# Reading a minibinder's interface with ribosome hibernation promoting factor

The surface covered by this binder was built mostly from β-strands and their adjoining loops, with aromatic and aliphatic side chains lying among polar and charged ones. It belonged to the ribosome hibernation promoting factor of *Paenibacillus*, and the binder was a helical miniprotein of 76 residues.

Target sequence: MKLIVHGKNVTVTPALQEYVERKLGRLESWFEEACDMHVTLSVQGHKQLHVAEVMMTCKGIVLRAEEKRDDMYASIDVVADKLERQTHKFKDKIKQRLRHQTGIKAHLFENVEPLNRENESPFELARMKTVPNKPEDIEEAILQMNMLDHNFHLFFNRDSNKTELVYRRNDGTYGLITTA

Starting binder sequence: SPDLYEEFMEAMKDLAAKDDEEEYEQFMVAERVLFEQDIAQAGSSEERRRYRREGREARREMRRRWEEAQRRKAAQ

Structure prediction before any mutation:
């Protein structure tokens, strides 16, 4: 397992490094292959919340979780638990995607630079080389949203041929926003 | 479209999102993309102009409601 811990405005002490390695190291056994883990530890917002973000890549499949708490060790604990639950909950679908192809997801990370970061351009002005444009159906979009631990996900629906948004609802179900 | 505005307002109430500003800003970018896609199907330039005016008003209202919710949480 390759594990990289990066601090943003936070010093990563040897104790913190060891804690991250201990808590997250167990997750690799689920995949039976070496995984790359990129952990970002930061303090964010006016409330000075301690944020732990983990991005785990195994043969091109990406899992992500993030947690914000008032204590960094608590954030690491919860994010590790969240990743474990994600892998158990979506086990069959993740393994199915591992069999089909995983290299494309790794490319998505390498090309993730928002088109409108500086000039408020709409997503519809996408740069063909830097914005993923893989059509998805609703079930794939929900899986991608959950694997990345996002609360909503903008995607191009191959069945409707238009951009749509899926989101998590408070009751554990999902919502879809579409246009006419 | 009035239906799109209502869907986004409903989603904001029932979104299982963390209530941070960065996530809110990303949600509003997604709203703008769907809004522009929706009005591109309008039949006339006059209709599109009206929808854009209404959309700006709706986005201001969404921002006000989000800011009020953040103030209530900060008071807790």
């Amino acid at each position: 397992m390759k594990l990289i811990v990066h601090g943003k405005n936070v010093t990563v002490t040897p104790a913190l490094q060891e804690y991250v390695e201990r808590k997250l190291g167990r997750l690799e056994s689920w995949f039976e292959e070496a995984c790359d883990m990129h952990v970002t530890l930061s303090v964010q917002g006016h409330k000075q919340l301690h944020v732990a973000e983990v991005m785990m890549t195994c043969k091109g499949i990406v899992l992500r979780a993030e947690e914000k708490r008032d204590d960094m060790y608590a954030s690491i604990d919860v994010v590790a638990d969240k990743l474990e639950r994600q892998t158990h909950k979506f086990k069959d679908k993740i393994k199915q995607r591992l069999r089909h192809q995983t290299g494309i997801k790794a490319h998505l990370f390498e090309n993730v630079e928002p088109l409108n970061r500086e000039n408020e351009s709409p997503f519809e002005l996408a740069r063909m080389k830097t914005v993923p444009n893989k059509p998805e159906d609703i079930e794939e979009a929900i899986l991608q949203m959950n694997m990345l631990d996002h609360n909503f996900h903008l995607f191009f629906n191959r069945d409707s041929n238009k951009t749509e948004l899926v989101y998590r609802r408070n009751d554990g179900t999902y919502g879809l926003i579409t246009t006419a | 479209s009035p239906d799109l505005y209502e869907e986004f307002m409903e989603a904001m109430k029932d979104l299982a999102a963390k209530d941070d500003e960065e996530e809110y800003e990303q949600f509003m970018v997604a709203e703008r993309v769907l809004f522009e896609q929706d009005i591109a199907q309008a039949g006339s330039s006059e209709e599109r102009r009206r929808y854009r005016r209404e959309g700006r008003e709706a986005r201001r209202e969404m921002r006000r409601r989000w800011e009020e919710a953040q103030r209530r949480k900060a008071a807790q």

Every structure and outcome here came from computation, and none was measured in an experiment. Each round edited the best design so far, called the parent, and was judged against it.

## The loop between the first two helices

Round 1 changed Asp19 to Leu in a binder loop, where the aspartate had no lasting contact with the target. Compared with the parent, this edit produced much tighter predicted binding.

Leu19 lay against the target's Phe152, and the binder shifted. Its Glu10 gained a salt bridge to target Arg169, and its Asp14 a hydrogen bond to target Asn170, while its Leu15 and Glu23 lost contacts around target Asn151 and Phe152. A leucine can cover an aromatic ring without the cost of stripping water from a charge, which probably helped, although the shift may also have contributed. This variant became the parent.

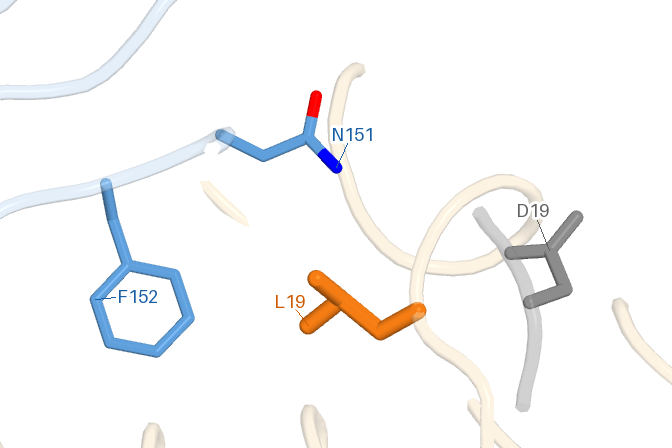
Asp19 to Leu near target Asn151 and Phe152, with the old side chain in gray, the new one in orange and target residues in blue. These views use one predicted model apiece and draw its polar contacts as dashes; the text follows the consensus of the predictions, so the two can differ.

## Along helices 1 and 2

Round 2 combined Glu10 to Leu in binder helix 1 with Val29 to Met and Arg32 to Met in helix 2. Glu10 had paired with target Arg169, Val29 had grazed target Leu125, and Arg32 had no regular partner. The predicted effect was to weaken binding greatly.

The variant could not be placed reliably on the target. Losing the salt bridge was a plausible cause, but its effect could not be separated from that of the two methionines. The parent was kept.

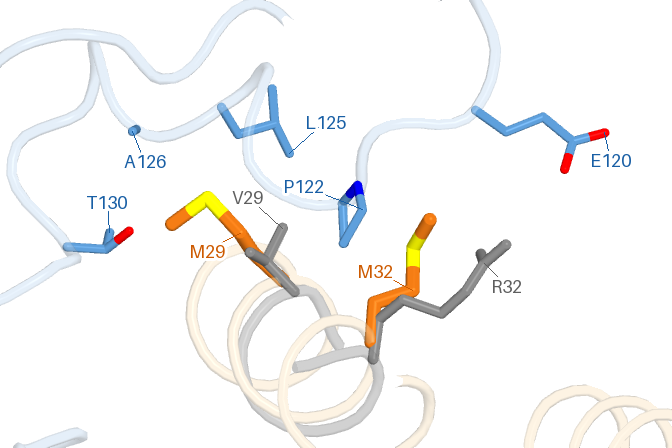
Val29 to Met and Arg32 to Met, laid onto the parent's pose near target Pro122, Leu125 and Ala126.

Round 3 changed the binder's Asp3 to Ser near its N terminus, Glu7 to Gln in helix 1 and Glu22 to Ser in helix 2. Only Glu7 had touched the target consistently, at Ile177. Given these edits, the variant was expected to surpass the parent in binding.

Gln7 kept that contact and added a hydrogen bond to the backbone of target Thr178, while neither serine found a steady partner. Binder Leu4 now met target Thr179, and binder Asp14 and Glu23 gained hydrogen bonds to the target's Asn170 backbone and Asn151, respectively. An amide can donate a hydrogen bond where a carboxylate cannot, which may have suited the backbone here, though shedding three negative charges could also have mattered. All three edits were carried forward.

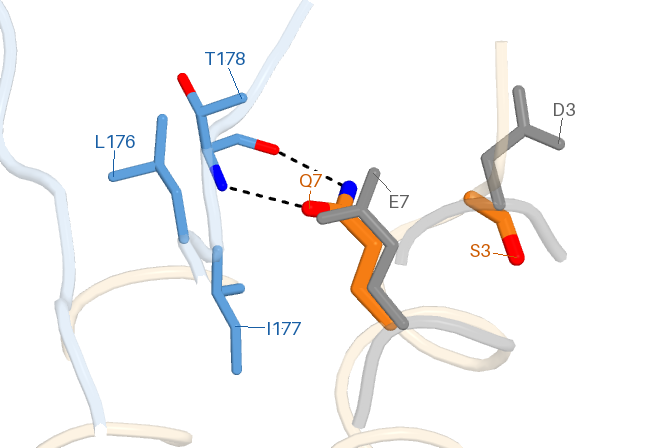
Glu7 to Gln and Asp3 to Ser, with target Leu176, Ile177 and Thr178.

Round 4 changed Ala17 to Gln in binder helix 1, along with Phe27 to Met and Asp38 to Gln in helix 2. Ala17 had no consistent contact, Phe27 had rested on target Phe152 and Leu165, and Asp38 had touched target Thr179. Against the target, the modelled variant performed far worse than the parent.

No dependable bound arrangement emerged, and the edits were dropped. A flexible methionine may have been a poor substitute for a flat ring against two hydrophobic residues, but either glutamine could have shared the blame.

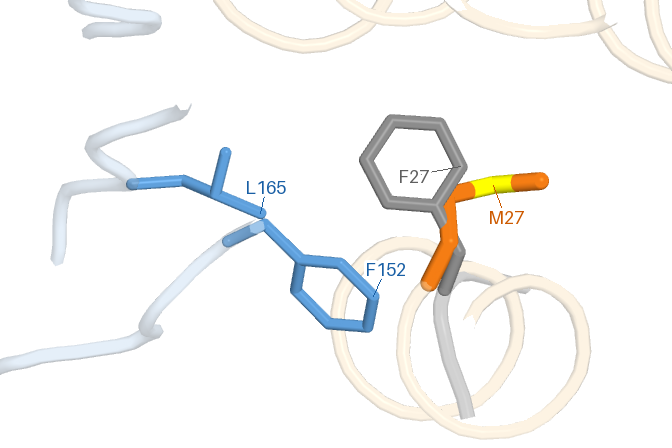
Phe27 to Met, laid onto the parent's pose beside target Phe152 and Leu165.

## The two ends of helix 2

Round 5 changed binder Gln41 to Ile at the far end of helix 2, where the glutamine had only brushed the target's terminal Ala180. The model suggested that this edit severely hindered recognition of the target.

The binder's position became uncertain, and so slight a contact did little to explain the loss. Perhaps a branched hydrophobic side chain was ill suited to the polar backbone at the end of the target chain. Gln41 stayed.

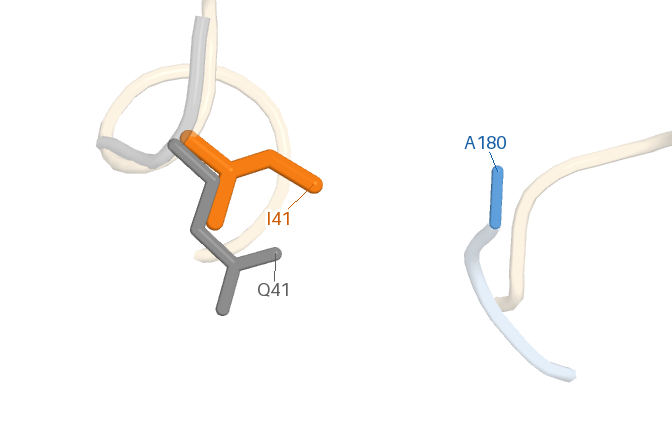
Gln41 to Ile, superimposed on the parent's pose next to target Ala180.

Round 6 changed binder Glu23 to Gln near the start of the same helix, where the glutamate had hydrogen-bonded to target Asn151. In the prediction, the variant seemed to bind much less strongly than the parent.

There was no trustworthy complex to inspect. Glutamine is nearly the same size and can still form hydrogen bonds, so the negative charge probably mattered. Glu23 was retained.

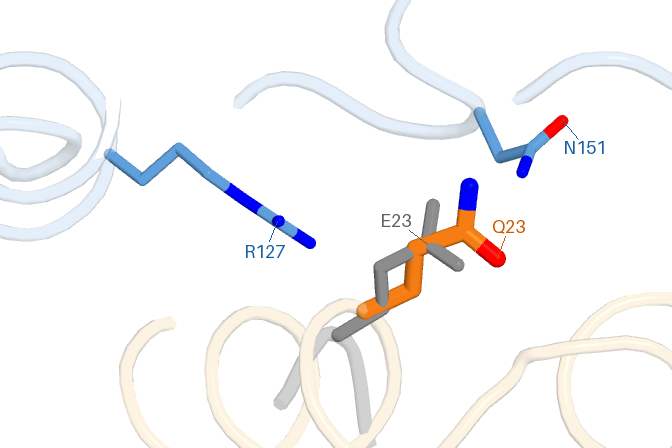
Glu23 to Gln, laid onto the parent's pose with target Arg127 and Asn151.

Round 7 changed the binder's neighboring Ser22 to Asp. The serine had made no persistent contact with the target. Relative to the parent, the edit produced far looser computed binding.

Asp22 sat close to target Glu66, and binder Asp14 lost its hydrogen bond to the backbone of target Asn170. Repulsion between like charges was the likely reason, consistent with the gain in round 3, which had removed a glutamate from this position. A residue can thus matter without touching the target. The parent kept its serine.

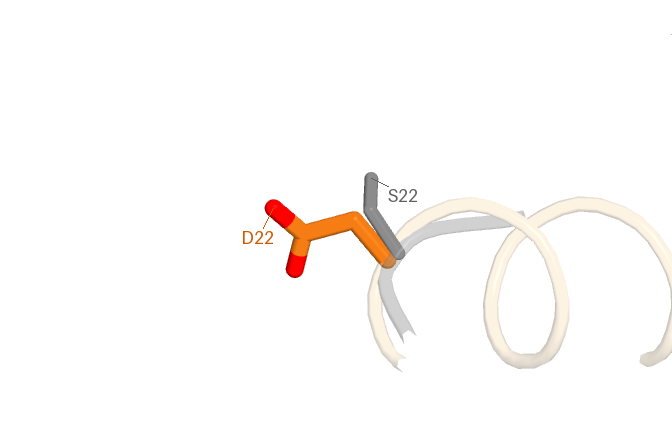
Ser22 to Asp, with the parent laid onto the variant's pose and no target residue near enough to draw.

## The face over the target's strands

Round 8 changed the binder's Ala11 to Tyr, Gln37 to Glu and Gln41 to Trp. In helix 1, Ala11 had sat against target Tyr167. In helix 2, Gln37 had touched target Lys162 and Thr163 and hydrogen-bonded to the Thr163 backbone and Thr179, while Gln41 had skimmed target Ala180. Together, the edits were predicted to weaken binding sharply.

The variant had no convincing placement and was set aside. Two large rings may have crowded the interface, and Glu37 lacked the amide's hydrogen bond donor, but neither explanation was tested alone.

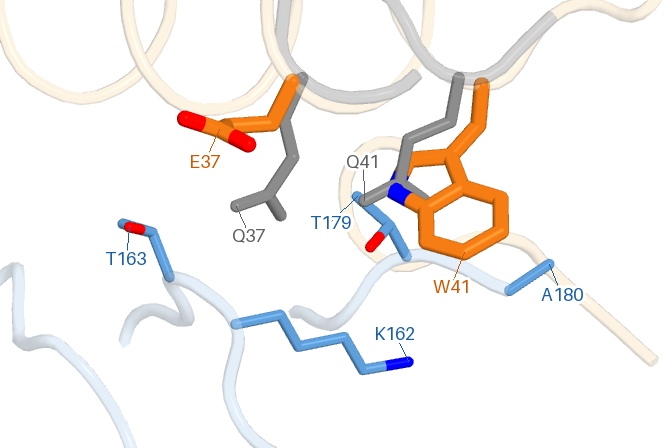
Gln37 to Glu and Gln41 to Trp, laid onto the parent's pose among target Lys162, Thr163, Thr179 and Ala180.

Round 9 changed Leu19 to Gly in the binder's loop, with Glu23 to Asp and Gln26 to Arg in helix 2. Leu19 had covered target Phe152, Glu23 had bonded to target Asn151, and Gln26 had lightly touched target Arg127, Met128 and Phe152. With these edits, the variant was expected to fall far short of the parent.

Asp23 preserved the hydrogen bond, and Arg26 and binder Leu15 settled against target Phe152, but Gly19 merely grazed target Asn151. Leu15 left target Tyr167, and binder Lys18 lost its contacts with target Asn151 and Asn170. Removing the leucine and loosening the loop was a reasonable explanation in light of round 1, though the other edits may have contributed. None was kept.

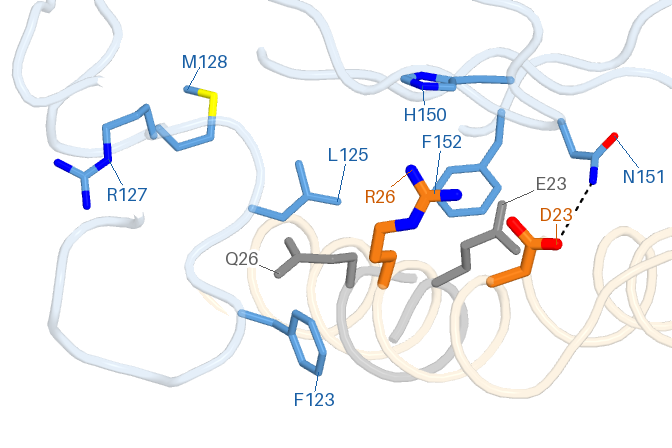
Gln26 to Arg and Glu23 to Asp, with target residues including Arg127, Met128, Asn151 and Phe152.

Round 10 changed Ala11 to Glu and Lys18 to Gly in binder helix 1, and Leu34 to Glu in helix 2. Ala11 had contacted target Tyr167, Lys18 had engaged target Asn151 and Asn170, and Leu34 had nestled among target Leu154, Thr163 and Ile177. In the computed comparison, this variant performed much worse than the parent.

Its binding mode was unresolved, and it was discarded. Placing a carboxylate in the largely nonpolar surroundings of Leu34 was probably costly, although the other new charge or the helix-destabilizing glycine could also have hurt.

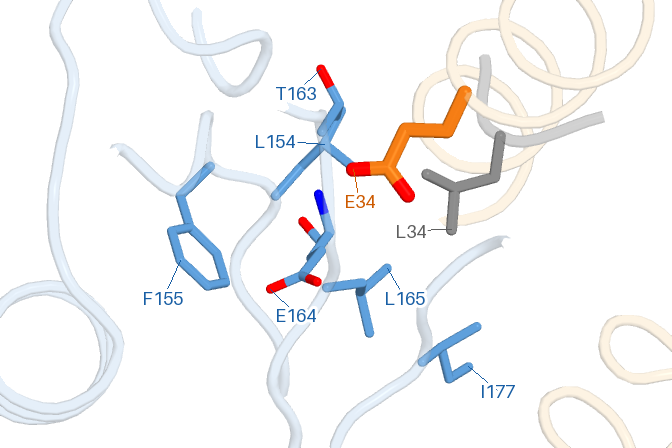
Leu34 to Glu, superimposed on the parent's pose near target Leu154, Thr163, Glu164 and Ile177.

Round 11 changed Phe8 to Val in binder helix 1, with Val33 to Ile and Asp38 to Gln in helix 2. The old residues had rested on the target's Ile177, Leu154 and Thr179, respectively. The model indicated that the combination greatly hindered recognition.

Ile33 and Gln38 kept their partners, but Val8 no longer held target Ile177, and binder Leu4 lost target Thr179. Binder Leu34 gained contacts with target Glu164 and Leu165. Valine was probably too short to replace the ring, yet a retained contact did not prove either other edit harmless. The parent stood.

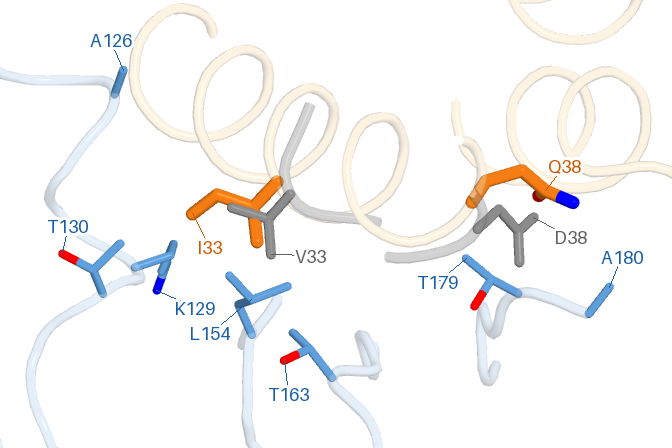
Val33 to Ile and Asp38 to Gln, with target residues including Leu154, Thr163 and Thr179.

Round 12 changed binder Phe8 to Leu, together with Arg48 to Phe and Glu57 to Arg in helix 3. Phe8 had leaned on target Ile177, and the other two had no stable contacts. The modelled variant appeared to bind less strongly than the parent.

Leu8 only just reached Ile177, the new helix 3 residues remained unengaged, and binder Leu34 again picked up target Glu164 and Leu165. The milder loss than in round 11 fitted the idea that reach mattered at position 8, though both rounds included other edits. Nothing was carried forward.

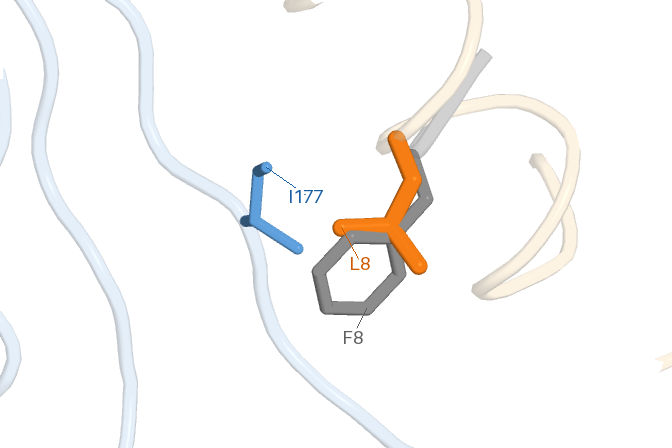
Phe8 to Leu beside target Ile177.

## Contacts around Phe152, Ile177 and Leu154 of the target

Round 13 changed Gln26 to Met in binder helix 2, where the glutamine had made glancing contact with target Arg127, Met128 and Phe152. Compared with the parent, the edit gave much looser predicted binding.

The complex could not be modelled with confidence, and those faint contacts did not account for it. Methionine may have lacked a polarity useful at this spot. Gln26 was kept.

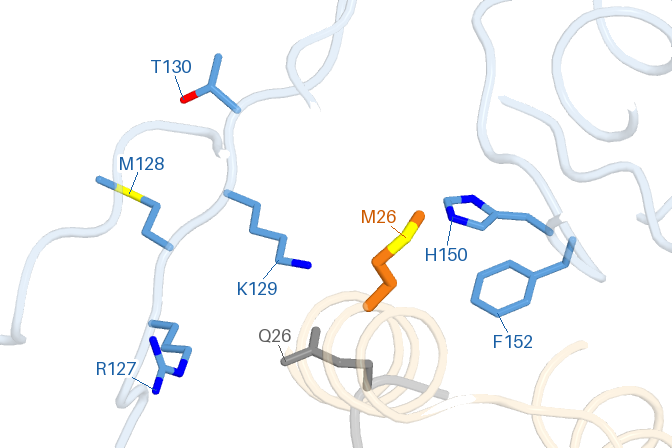
Gln26 to Met, with target residues including Arg127, Met128 and Phe152.

Round 14 changed Gln7 to Ser in binder helix 1. The glutamine had lain against target Ile177 and hydrogen-bonded to the backbone of target Thr178. The computed effect was to weaken binding greatly.

No reliable pose was found, so Gln7 remained. Serine is polar but was probably too short to make both contacts. Taken with the earlier glutamate, this suggested that the position benefited from both length and an amide.

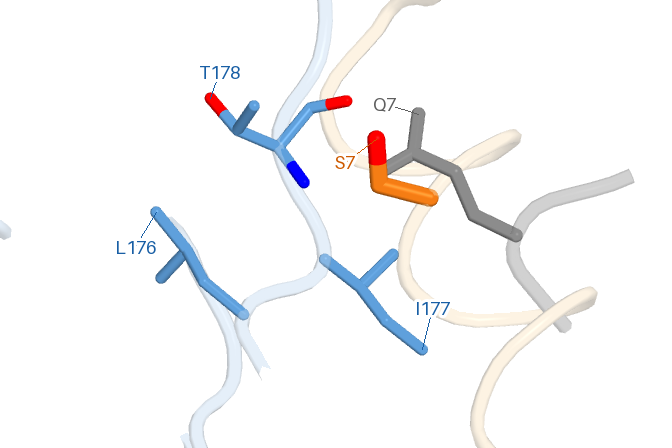
Gln7 to Ser, laid onto the parent's pose alongside target Leu176, Ile177 and Thr178.

Round 15 changed binder Val33 to Ile on its own, where the valine had met target Leu154. Given this edit, the variant was expected to fall far below the parent in binding.

It could not be positioned with any certainty and was dropped. One extra carbon may have disturbed a close fit, so this edit could also have contributed to the loss in round 11. However, Ile33 had still rested on Leu154 there, which left simple crowding an incomplete explanation.

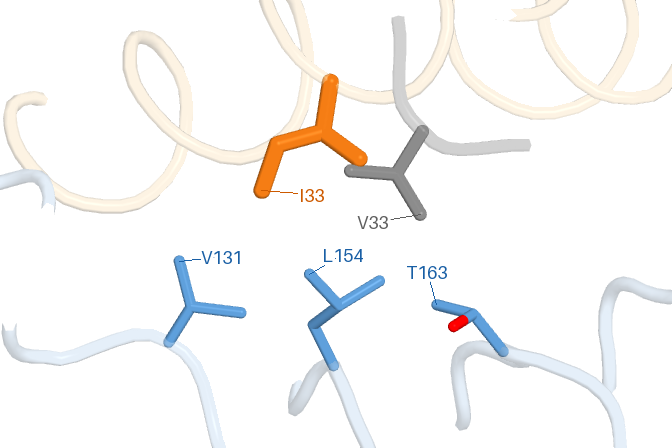
Val33 to Ile, with target Val131, Leu154 and Thr163.

## The interface as a whole

The best design was the round 3 variant, which carried Asp3 to Ser, Glu7 to Gln, Asp19 to Leu and Glu22 to Ser. It had a confidently modelled interface and was predicted to bind far better than the starting design.

Final binder sequence: SPSLYEQFMEAMKDLAAKLDESEYEQFMVAERVLFEQDIAQAGSSEERRRYRREGREARREMRRRWEEAQRRKAAQ

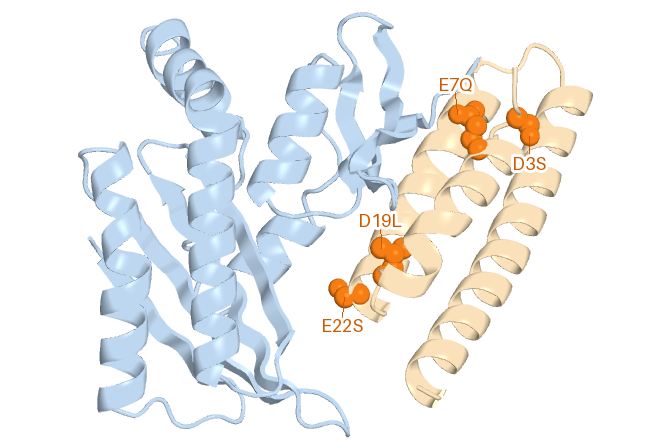
The whole final complex, with the target in pale blue, the binder in pale orange and side chains that differ from the start as orange spheres.

The predictions favored a binder that laid hydrophobic side chains over the target's strands. Its Leu19 and Phe27 covered target Phe152, its Ala30, Val33 and Leu34 met target Leu154, its Phe8 reached target Ile177, and its Ala11 and Leu15 rested on target Tyr167. Single edits supported leucine at 19 and valine at 33, while the case for the others came from combined edits or contacts alone.

Around that core, the predictions favored specific polar side chains: a long amide at binder position 7, glutamate at 23, and glutamine at 26 and 41. The best design also retained hydrogen bonds from its Asp14 and Lys18 to target Asn170 and from its Gln37 to target Thr163 and Thr179, plus a salt bridge from its Asp20 to target Lys68.

They disfavored a negative charge at binder position 22, near target Glu66, as well as a short side chain at 7, extra bulk at 33, and the hydrophobic replacements tried at 26 and 41. More tentatively, they argued against shrinking the binder's Phe8, removing the ring of its Phe27, or putting a charge in place of its Leu34.